# Minibinder mutations against a Bacillaceae DUF370 domain-containing protein

This site on a DUF370 domain-containing protein from Bacillaceae posed a mixed chemical problem. Isoleucines and phenylalanines on its strands and helices formed a greasy surface, with acidic residues and lysines close by. A binder had to cover the nonpolar groups while leaving the polar ones either paired or open to water.

Target sequence: MYIHVGEDVMVRTDEIIAIIDRDTVQFSEEIQQFLKTKDKNLCNLAKGSYKSLVITTNELYLSPLASSTLKKRSKKYSNYENLL

Starting binder, 65 residues: NRKYKSVRLDEIIDEKDSVTHRFKAIDENGEESELEFFYPKELFKKSKTARKIYSLFMKKVKENQ

Modelled complex:
Amino acid sequence: MYIHVGEDVMVRTDEIIAIIDRDTVQFSEEIQQFLKTKDKNLCNLAKGSYKSLVITTNELYLSPLASSTLKKRSKKYSNYENLL
Amino acid sequence: NRKYKSVRLDEIIDEKDSVTHRFKAIDENGEESELEFFYPKELFKKSKTARKIYSLFMKKVKENQ
């Protein structure tokens, strides 16, 4: 399944490794420094402030969508069979 | 540059192929935040990026206990 992560970009739910809000990223300076080393794989989809970081197998996305929204979308598609 | 007064593990949801760790963080103003990591067990194991980010996050969580 695919979910929108901002602009016209869609990500497969089975490739999502983590969905992290901006506060979580800012919680650790070492994470911020690490993300700077990944700038070639970091896709900024937000015009201003991003609201979440989506980590996938291929790319990292700075999304203008809230992490709670993206997590809800991701869990809705990936968790339905496991809940039964 | 956000500072938290406390960060605690709230819930671990261990599923067949994935794990979710949920943390509650309270900032210096008393405002609550939720920090979540969702990861597939096999994919996480093979992703150096994901393992590094998770390791750095947990390092900071332990420093804030």
């Amino acid at each position: 399944m695919y979910i929108h992560v901002g602009e016209d970009v869609m990500v497969r739910t089975d490739e999502i490794i983590a969905i992290i809000d901006r506060d979580t990223v800012q919680f650790s300076e070492e994470i911020q420094q690490f993300l700077k080393t990944k700038d070639k794989n970091l896709c900024n989809l937000a015009k201003g402030s991003y609201k979440s970081l989506v980590i996938t197998t291929n790319e990292l996305y700075l999304s203008p969508l809230a992490s709670s929204t993206l997590k809800k979308r991701s869990k809705k598609y990936s968790n339905y069979e496991n809940l039964l | 540059n956000r500072k938290y007064k406390s960060v605690r593990l709230d819930e671990i949801i261990d599923e067949k192929d994935s794990v979710t760790h949920r943390f509650k963080a309270i900032d210096e103003n008393g405002e609550e935040s939720e920090l979540e990591f969702f990861y597939p067990k096999e994919l996480f194991k093979k992703s150096k990026t994901a393992r590094k980010i998770y390791s750095l996050f947990m390092k900071k969580v332990k420093e804030n206990q």

All structures were computed, and every verdict on binding came from a prediction about the interface, not a measurement. Each step was made on the running best and compared with it. Target residues are labelled as such, and all others are the binder's.

1. The first step put valine in place of Lys52, a residue of helix 2 that lay against target Phe34. Predicted affinity was about the same, and the start remained the running best. Valine also touched the ring, suggesting that either side chain supplied enough nonpolar surface.

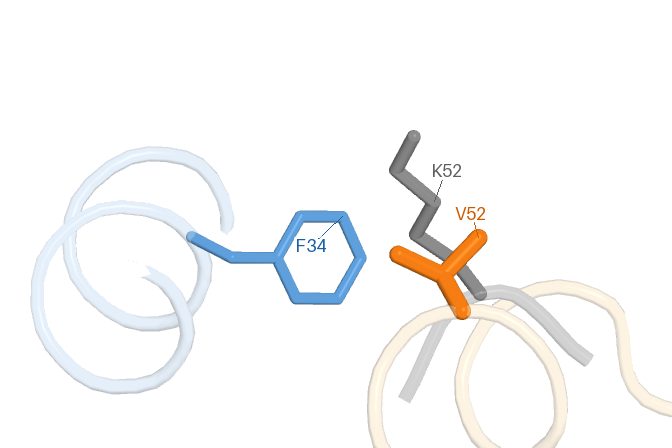
Valine in place of Lys52 beside target Phe34, with the old side chain gray, the new one orange and the target blue. Throughout, dashed lines are the polar contacts of just the one model drawn; the discussion ignores those that don't recur across predictions.

2. Valine went in place of Ile13, on strand 1, which had no lasting contact with the target. The mutation was computed to be neutral and was not kept. Valine made no steady contact either, so the missing methyl group probably mattered little.

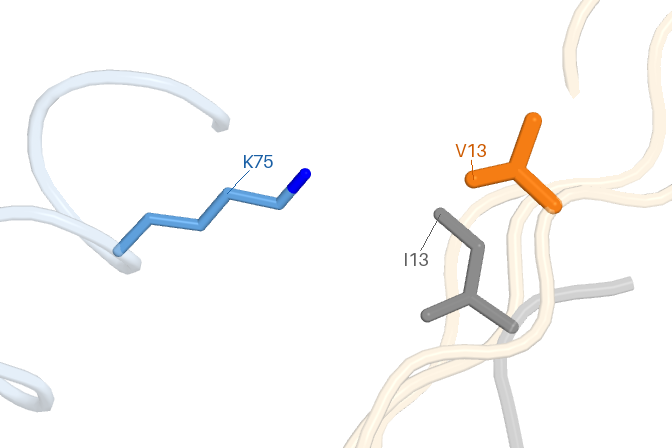
Valine in place of Ile13, with target Lys75.

3. Tryptophan was tried in place of Thr20, a strand 2 residue without a regular target partner. It was expected neither to help nor to hurt, and was dropped. The indole rested on target Lys71, but Glu36 lost its salt bridge to that lysine, so one contact may have offset the other.

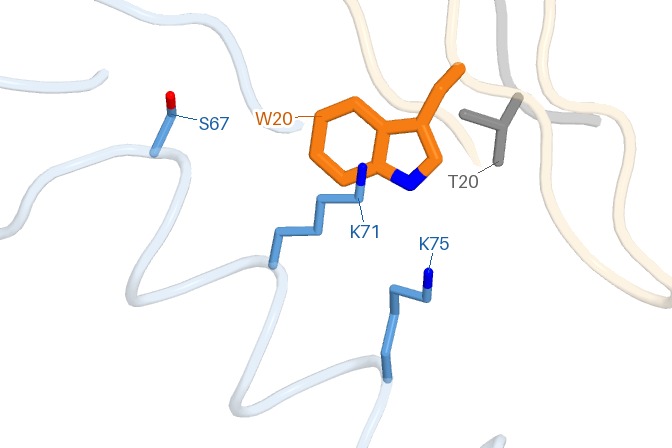
Tryptophan in place of Thr20, with target Ser67, Lys71 and Lys75.

4. Leucine went in place of Phe57, which reached from helix 2 to target Thr24 and Phe27. This was predicted to stabilize the complex and became the running best. Leucine kept both partners, while on strand 3 Glu36 gained hydrogen bonds to target Asp21, one between the two backbones, and Phe37 reached target Ala18. The smaller side chain may have let that strand settle closer.

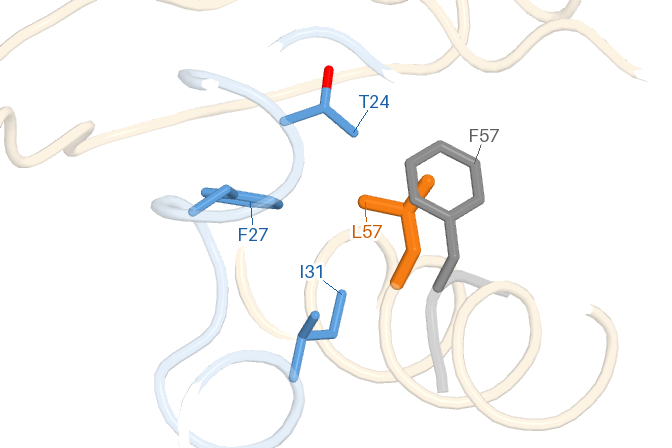
Leucine in place of Phe57, with target Thr24, Phe27 and Ile31.

5. This step combined leucine in place of Lys24, on strand 2, with tyrosine in place of Glu34, on strand 3. Lys24 had no steady target contact, and Glu34 only grazed target Asp21. Predicted affinity was much higher, and both mutations were carried forward. Neither new residue touched the target more than its predecessor. Elsewhere, Leu35, Leu56 and Lys59 gained packing against target Phe27, Phe34 and Glu30, respectively, and Arg22 no longer sat near the like charge of target Lys71. Tyr4 lost its hydrogen bond to target Asp23, and Glu36 its backbone pairing with target Asp21. The effect seemed indirect, and neither mutation could be credited alone.

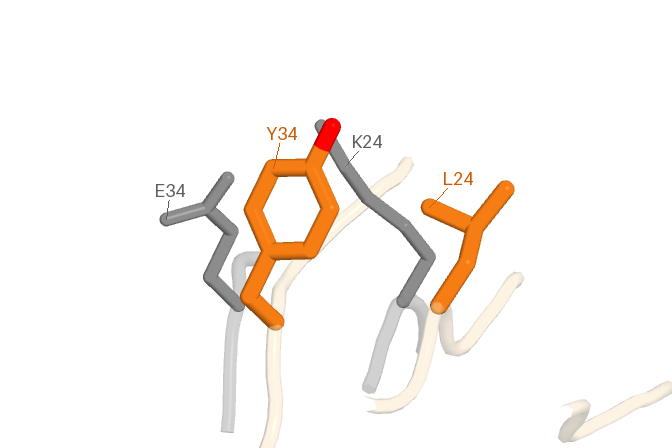
Leucine in place of Lys24 and tyrosine in place of Glu34, with no target residue near enough to draw.

6. In helix 1, glutamine went in place of Leu43, which leaned on target Glu15 and Ile17. Predicted affinity hardly moved, and leucine stayed. Glutamine still touched target Ile17 and hydrogen-bonded to the backbone of target Asp14, apparently an even trade of packing for a polar contact.

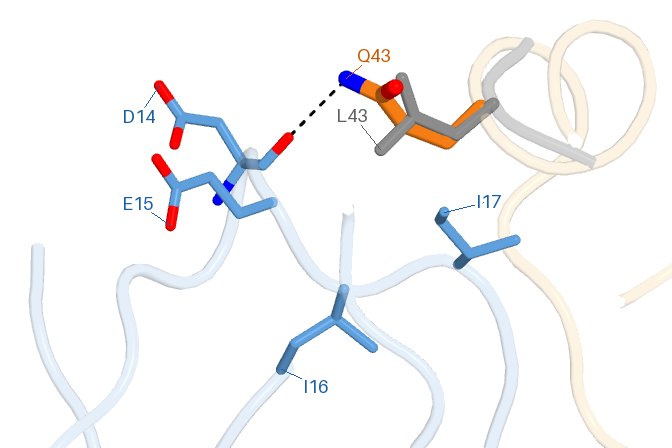
Glutamine in place of Leu43, with target Asp14, Glu15, Ile16 and Ile17.

7. Lysine was tried in place of Phe37, the strand 3 residue covering target Ala18 and Ile20. It was predicted to destabilize the complex greatly and was discarded. Lysine only brushed target Ile19 and Ile20, and neighboring Glu36 lost a hydrogen bond to target Asp21 and its salt bridge with target Lys71. A flexible, charged chain probably suited this nonpolar patch poorly and unsettled the strand.

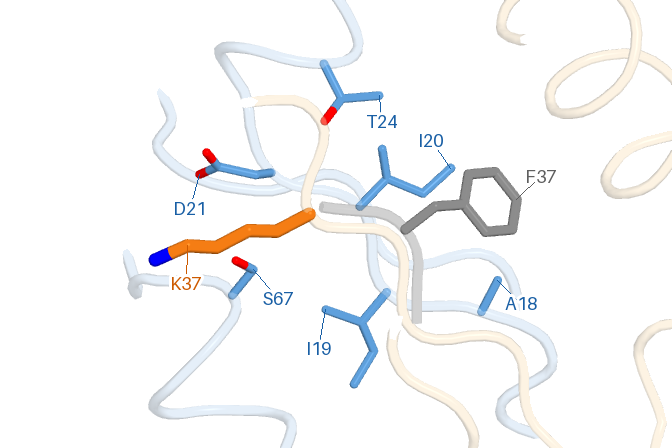
Lysine in place of Phe37, with target residues including Ala18, Ile19, Ile20 and Asp21.

8. Further along strand 3, phenylalanine went in place of Tyr39, which sat against target Ala18. The computed effect was negligible, so tyrosine remained. The new ring made the same contact, suggesting that the hydroxyl contributed little.

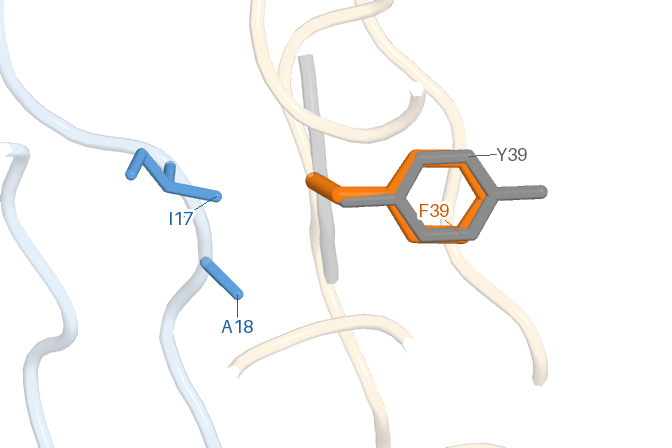
Phenylalanine in place of Tyr39, with target Ile17 and Ala18.

9. Lysine was tried in place of Pro40, a strand 3 residue resting on target Ile17. The mutation was computed to be favorable and joined the running best. Lys40 paired its backbone with that of target Ile17 and also hydrogen-bonded to the backbone of target Thr13. Proline lacks an amide hydrogen, so restoring one probably extended the pairing between strands, although the lysine side chain may also have contributed.

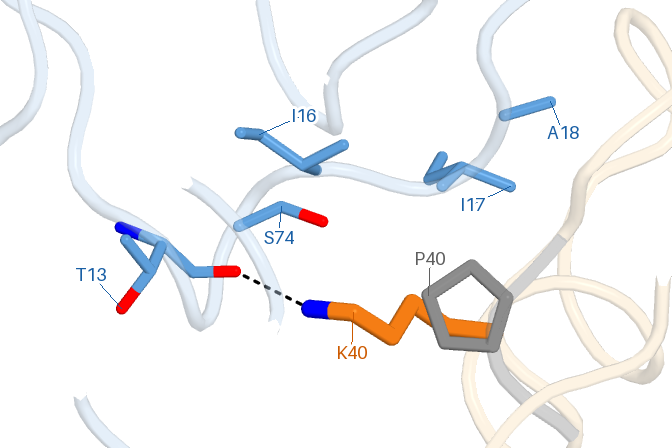
Lysine in place of Pro40, with target residues including Thr13, Ile16 and Ile17.

10. Isoleucine went in place of Arg2, a loop residue that skimmed target Asp23 and Gln26. Predicted affinity stayed level, and arginine was retained. Isoleucine packed against both residues and formed a backbone hydrogen bond with target Gln26. The contacts did not explain why this brought no gain.

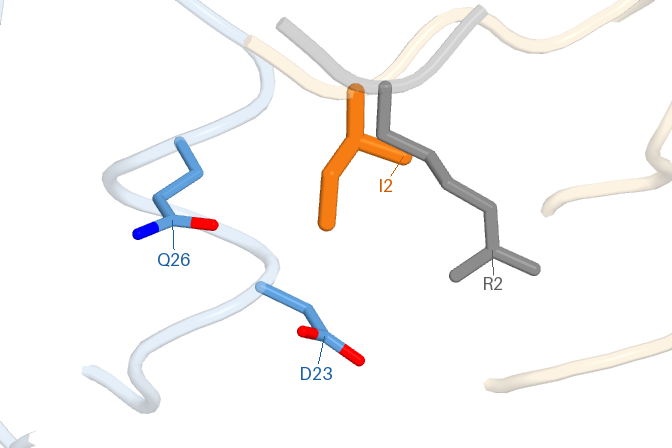
Isoleucine in place of Arg2, with target Asp23 and Gln26.

11. Asparagine in place of Tyr34 came together with tyrosine in place of Ser47. Tyr34 lightly touched target Asp21, and Ser47, in a loop, lay against target Ile17. The pair was computed to be neutral and was set aside. Asn34 remained marginal, Tyr47 spanned target Ile17 and Thr57, and Leu43 also reached that threonine. Tyrosine at position 34 may thus have been dispensable, unless the second mutation masked its loss.

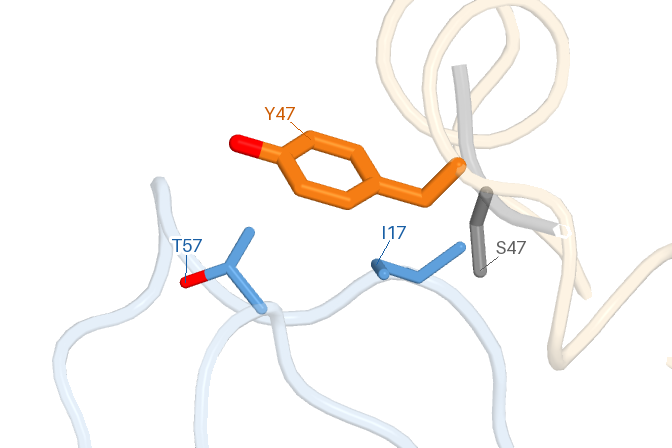
Tyrosine in place of Ser47, with target Ile17 and Thr57.

12. Strand 3 received tryptophan in place of Leu35 and aspartate in place of Glu36. Leu35 touched target Asp23, Thr24 and Phe27, while Glu36 made backbone hydrogen bonds to target Asp21 and Thr24 and a salt bridge with target Lys71. Predicted affinity was similar, and neither was kept. Tryptophan met the same partners. Aspartate held the salt bridge and paired backbones with target Asp21, but brought the two negative charges close, and Phe37 left target Ala18. Gains and losses may have cancelled.

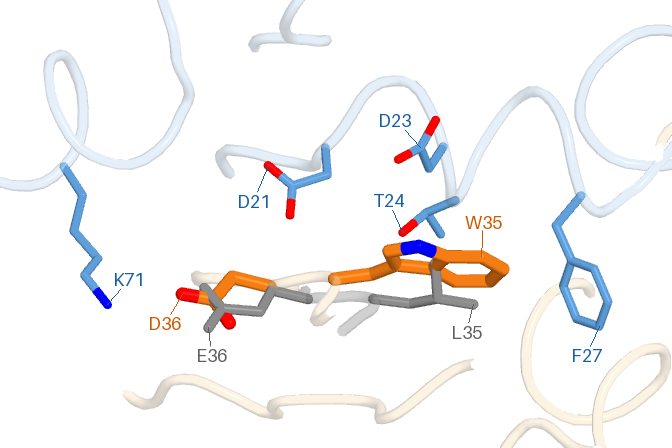
Tryptophan in place of Leu35 and aspartate in place of Glu36, with target Asp21, Asp23, Thr24, Phe27 and Lys71.

13. Aspartate went in place of Glu15, a loop residue salt-bridged to target Lys75. This was expected to make no real difference, and the running best stood. The shorter acid still formed the bridge, probably because the loop and the lysine could both adjust.

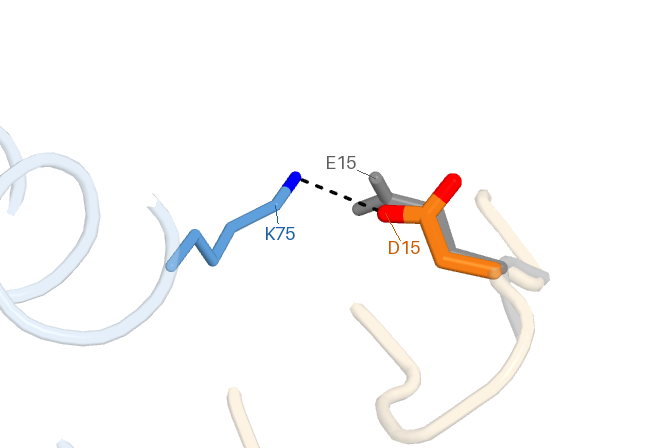
Aspartate in place of Glu15, with target Lys75.

14. Next came leucine in place of Glu15 and glutamate in place of Lys59. Glu15 paired with target Lys75, while Lys59, in helix 2, lay along target Glu30 and formed a salt bridge with it. Predicted affinity was essentially unchanged, and both mutations were dropped. Leu15 scarcely reached its partner, Glu59 had no steady contact, and Glu63 was no longer near the like charge of target Glu30. The two bridges seemed to be worth little, as is common for ion pairs exposed to water.

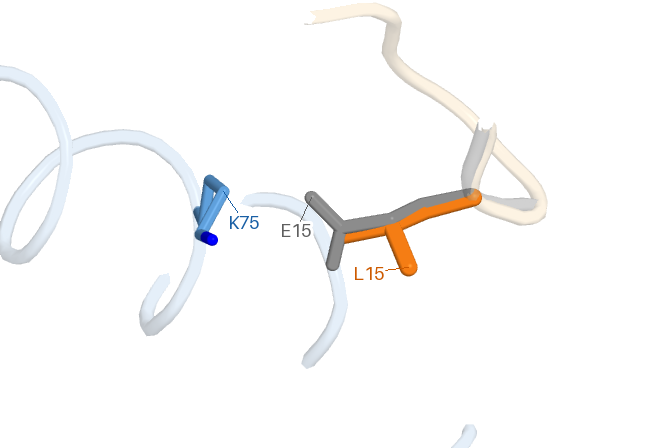
Leucine in place of Glu15, with target Lys75.

15. Leucine was tried in place of Lys60, which extended from helix 2 over target Phe27 and Ser28. The mutation was expected to hurt, so lysine stayed. Leucine kept both contacts, but Leu35 came away from target Thr24 and Phe27, and Glu36 lost its hydrogen bond to target Thr24. New contacts from Tyr4 to target Asp23 and from Glu36 to target Asp21 evidently did not compensate. The branched side chain may have disturbed the packing around target Phe27.

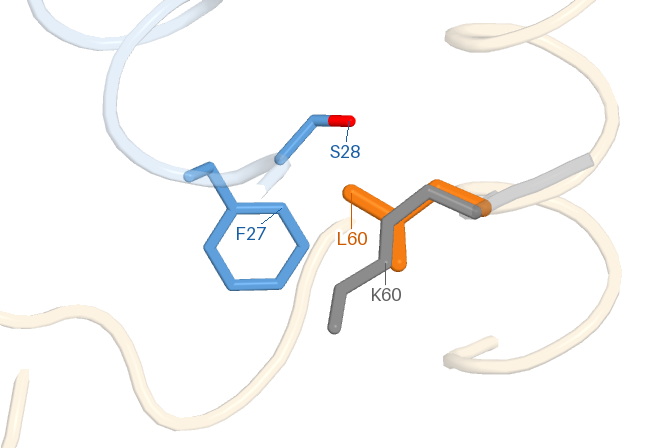
Leucine in place of Lys60, with target Phe27 and Ser28.

16. Methionine in place of Val7 was paired with asparagine in place of Glu36. Val7, on strand 1, touched target Phe27, and Glu36 engaged target Asp21, Thr24 and Lys71. Together they were computed to be neutral, and neither was adopted. Met7 reached target Thr24 and Phe27, while Asn36 made backbone bonds to target Asp21 without the salt bridge. Leu35 and Leu57 lost target Phe27 and Phe37 lost target Ala18, but Tyr4 gained target Asp23, so contacts seemed merely redistributed.

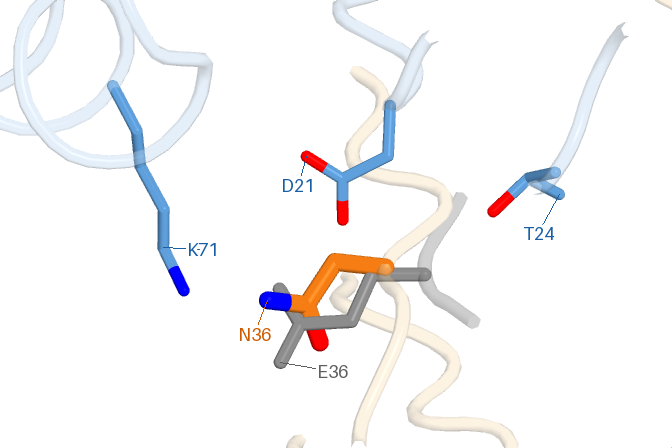
Asparagine in place of Glu36, with target Asp21, Thr24 and Lys71.

17. In helix 2, tyrosine went in place of Leu56, which nestled against target Glu30, Ile31 and Phe34. Predicted affinity was neither higher nor lower, and leucine remained. Tyrosine touched the same residues, suggesting room for a ring but no reward for it.

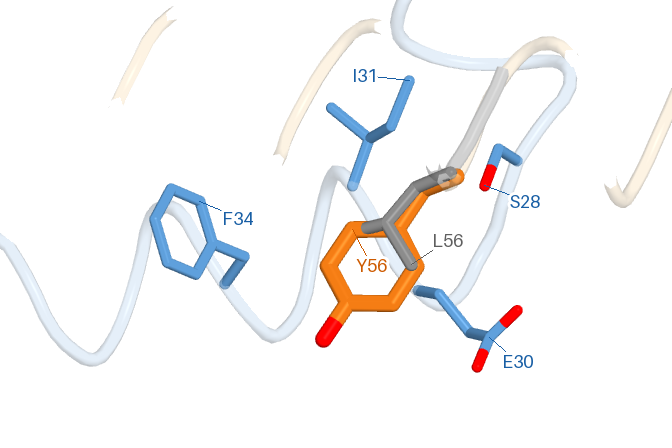
Tyrosine in place of Leu56, with target Ser28, Glu30, Ile31 and Phe34.

18. Threonine went in place of Ser18, a strand 2 residue in faint contact with target Lys75. No appreciable change was predicted, and serine stayed. The contact remained faint, so the added methyl group probably found little to cover.

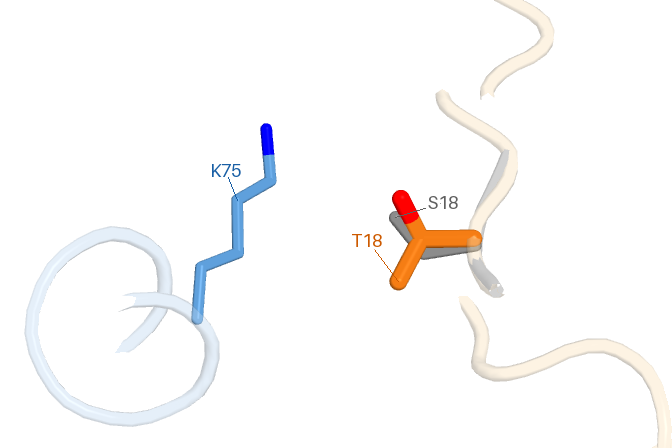
Threonine in place of Ser18, with target Lys75.

The overall best was the design from step 9, carrying Leu24, Tyr34, Lys40 and Leu57. Its predicted affinity was much higher than that of the start, and its interface was modelled with confidence.

Final sequence: NRKYKSVRLDEIIDEKDSVTHRFLAIDENGEESYLEFFYKKELFKKSKTARKIYSLLMKKVKENQ

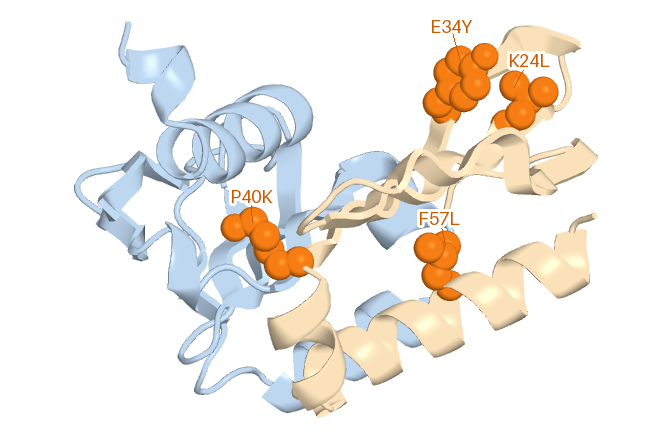
The whole final complex, with the target pale blue, the binder pale orange and the side chains that differ from the start as orange spheres.

The predictions favored an interface carried by strand 3 and helix 2. On the strand, they favored nonpolar side chains at positions 35 and 39, and phenylalanine at 37 over target Ala18 and Ile20. Phe38 paired its backbone with target Ile19, and a residue able to continue that pairing, here lysine, was preferred at 40. On the helix, Ile53 and Leu56 covered target Ile31 and Phe34, while beside target Phe27 the models preferred leucine at 57 and unbranched lysine at 60. They also favored Leu24 and Tyr34 together over the original charged residues, despite little direct contact.

The choices to avoid, by these predictions, were lysine at 37 above all, along with proline at 40, phenylalanine at 57 and leucine at 60. Adding contacts from the loops or altering peripheral salt bridges did little to predicted affinity.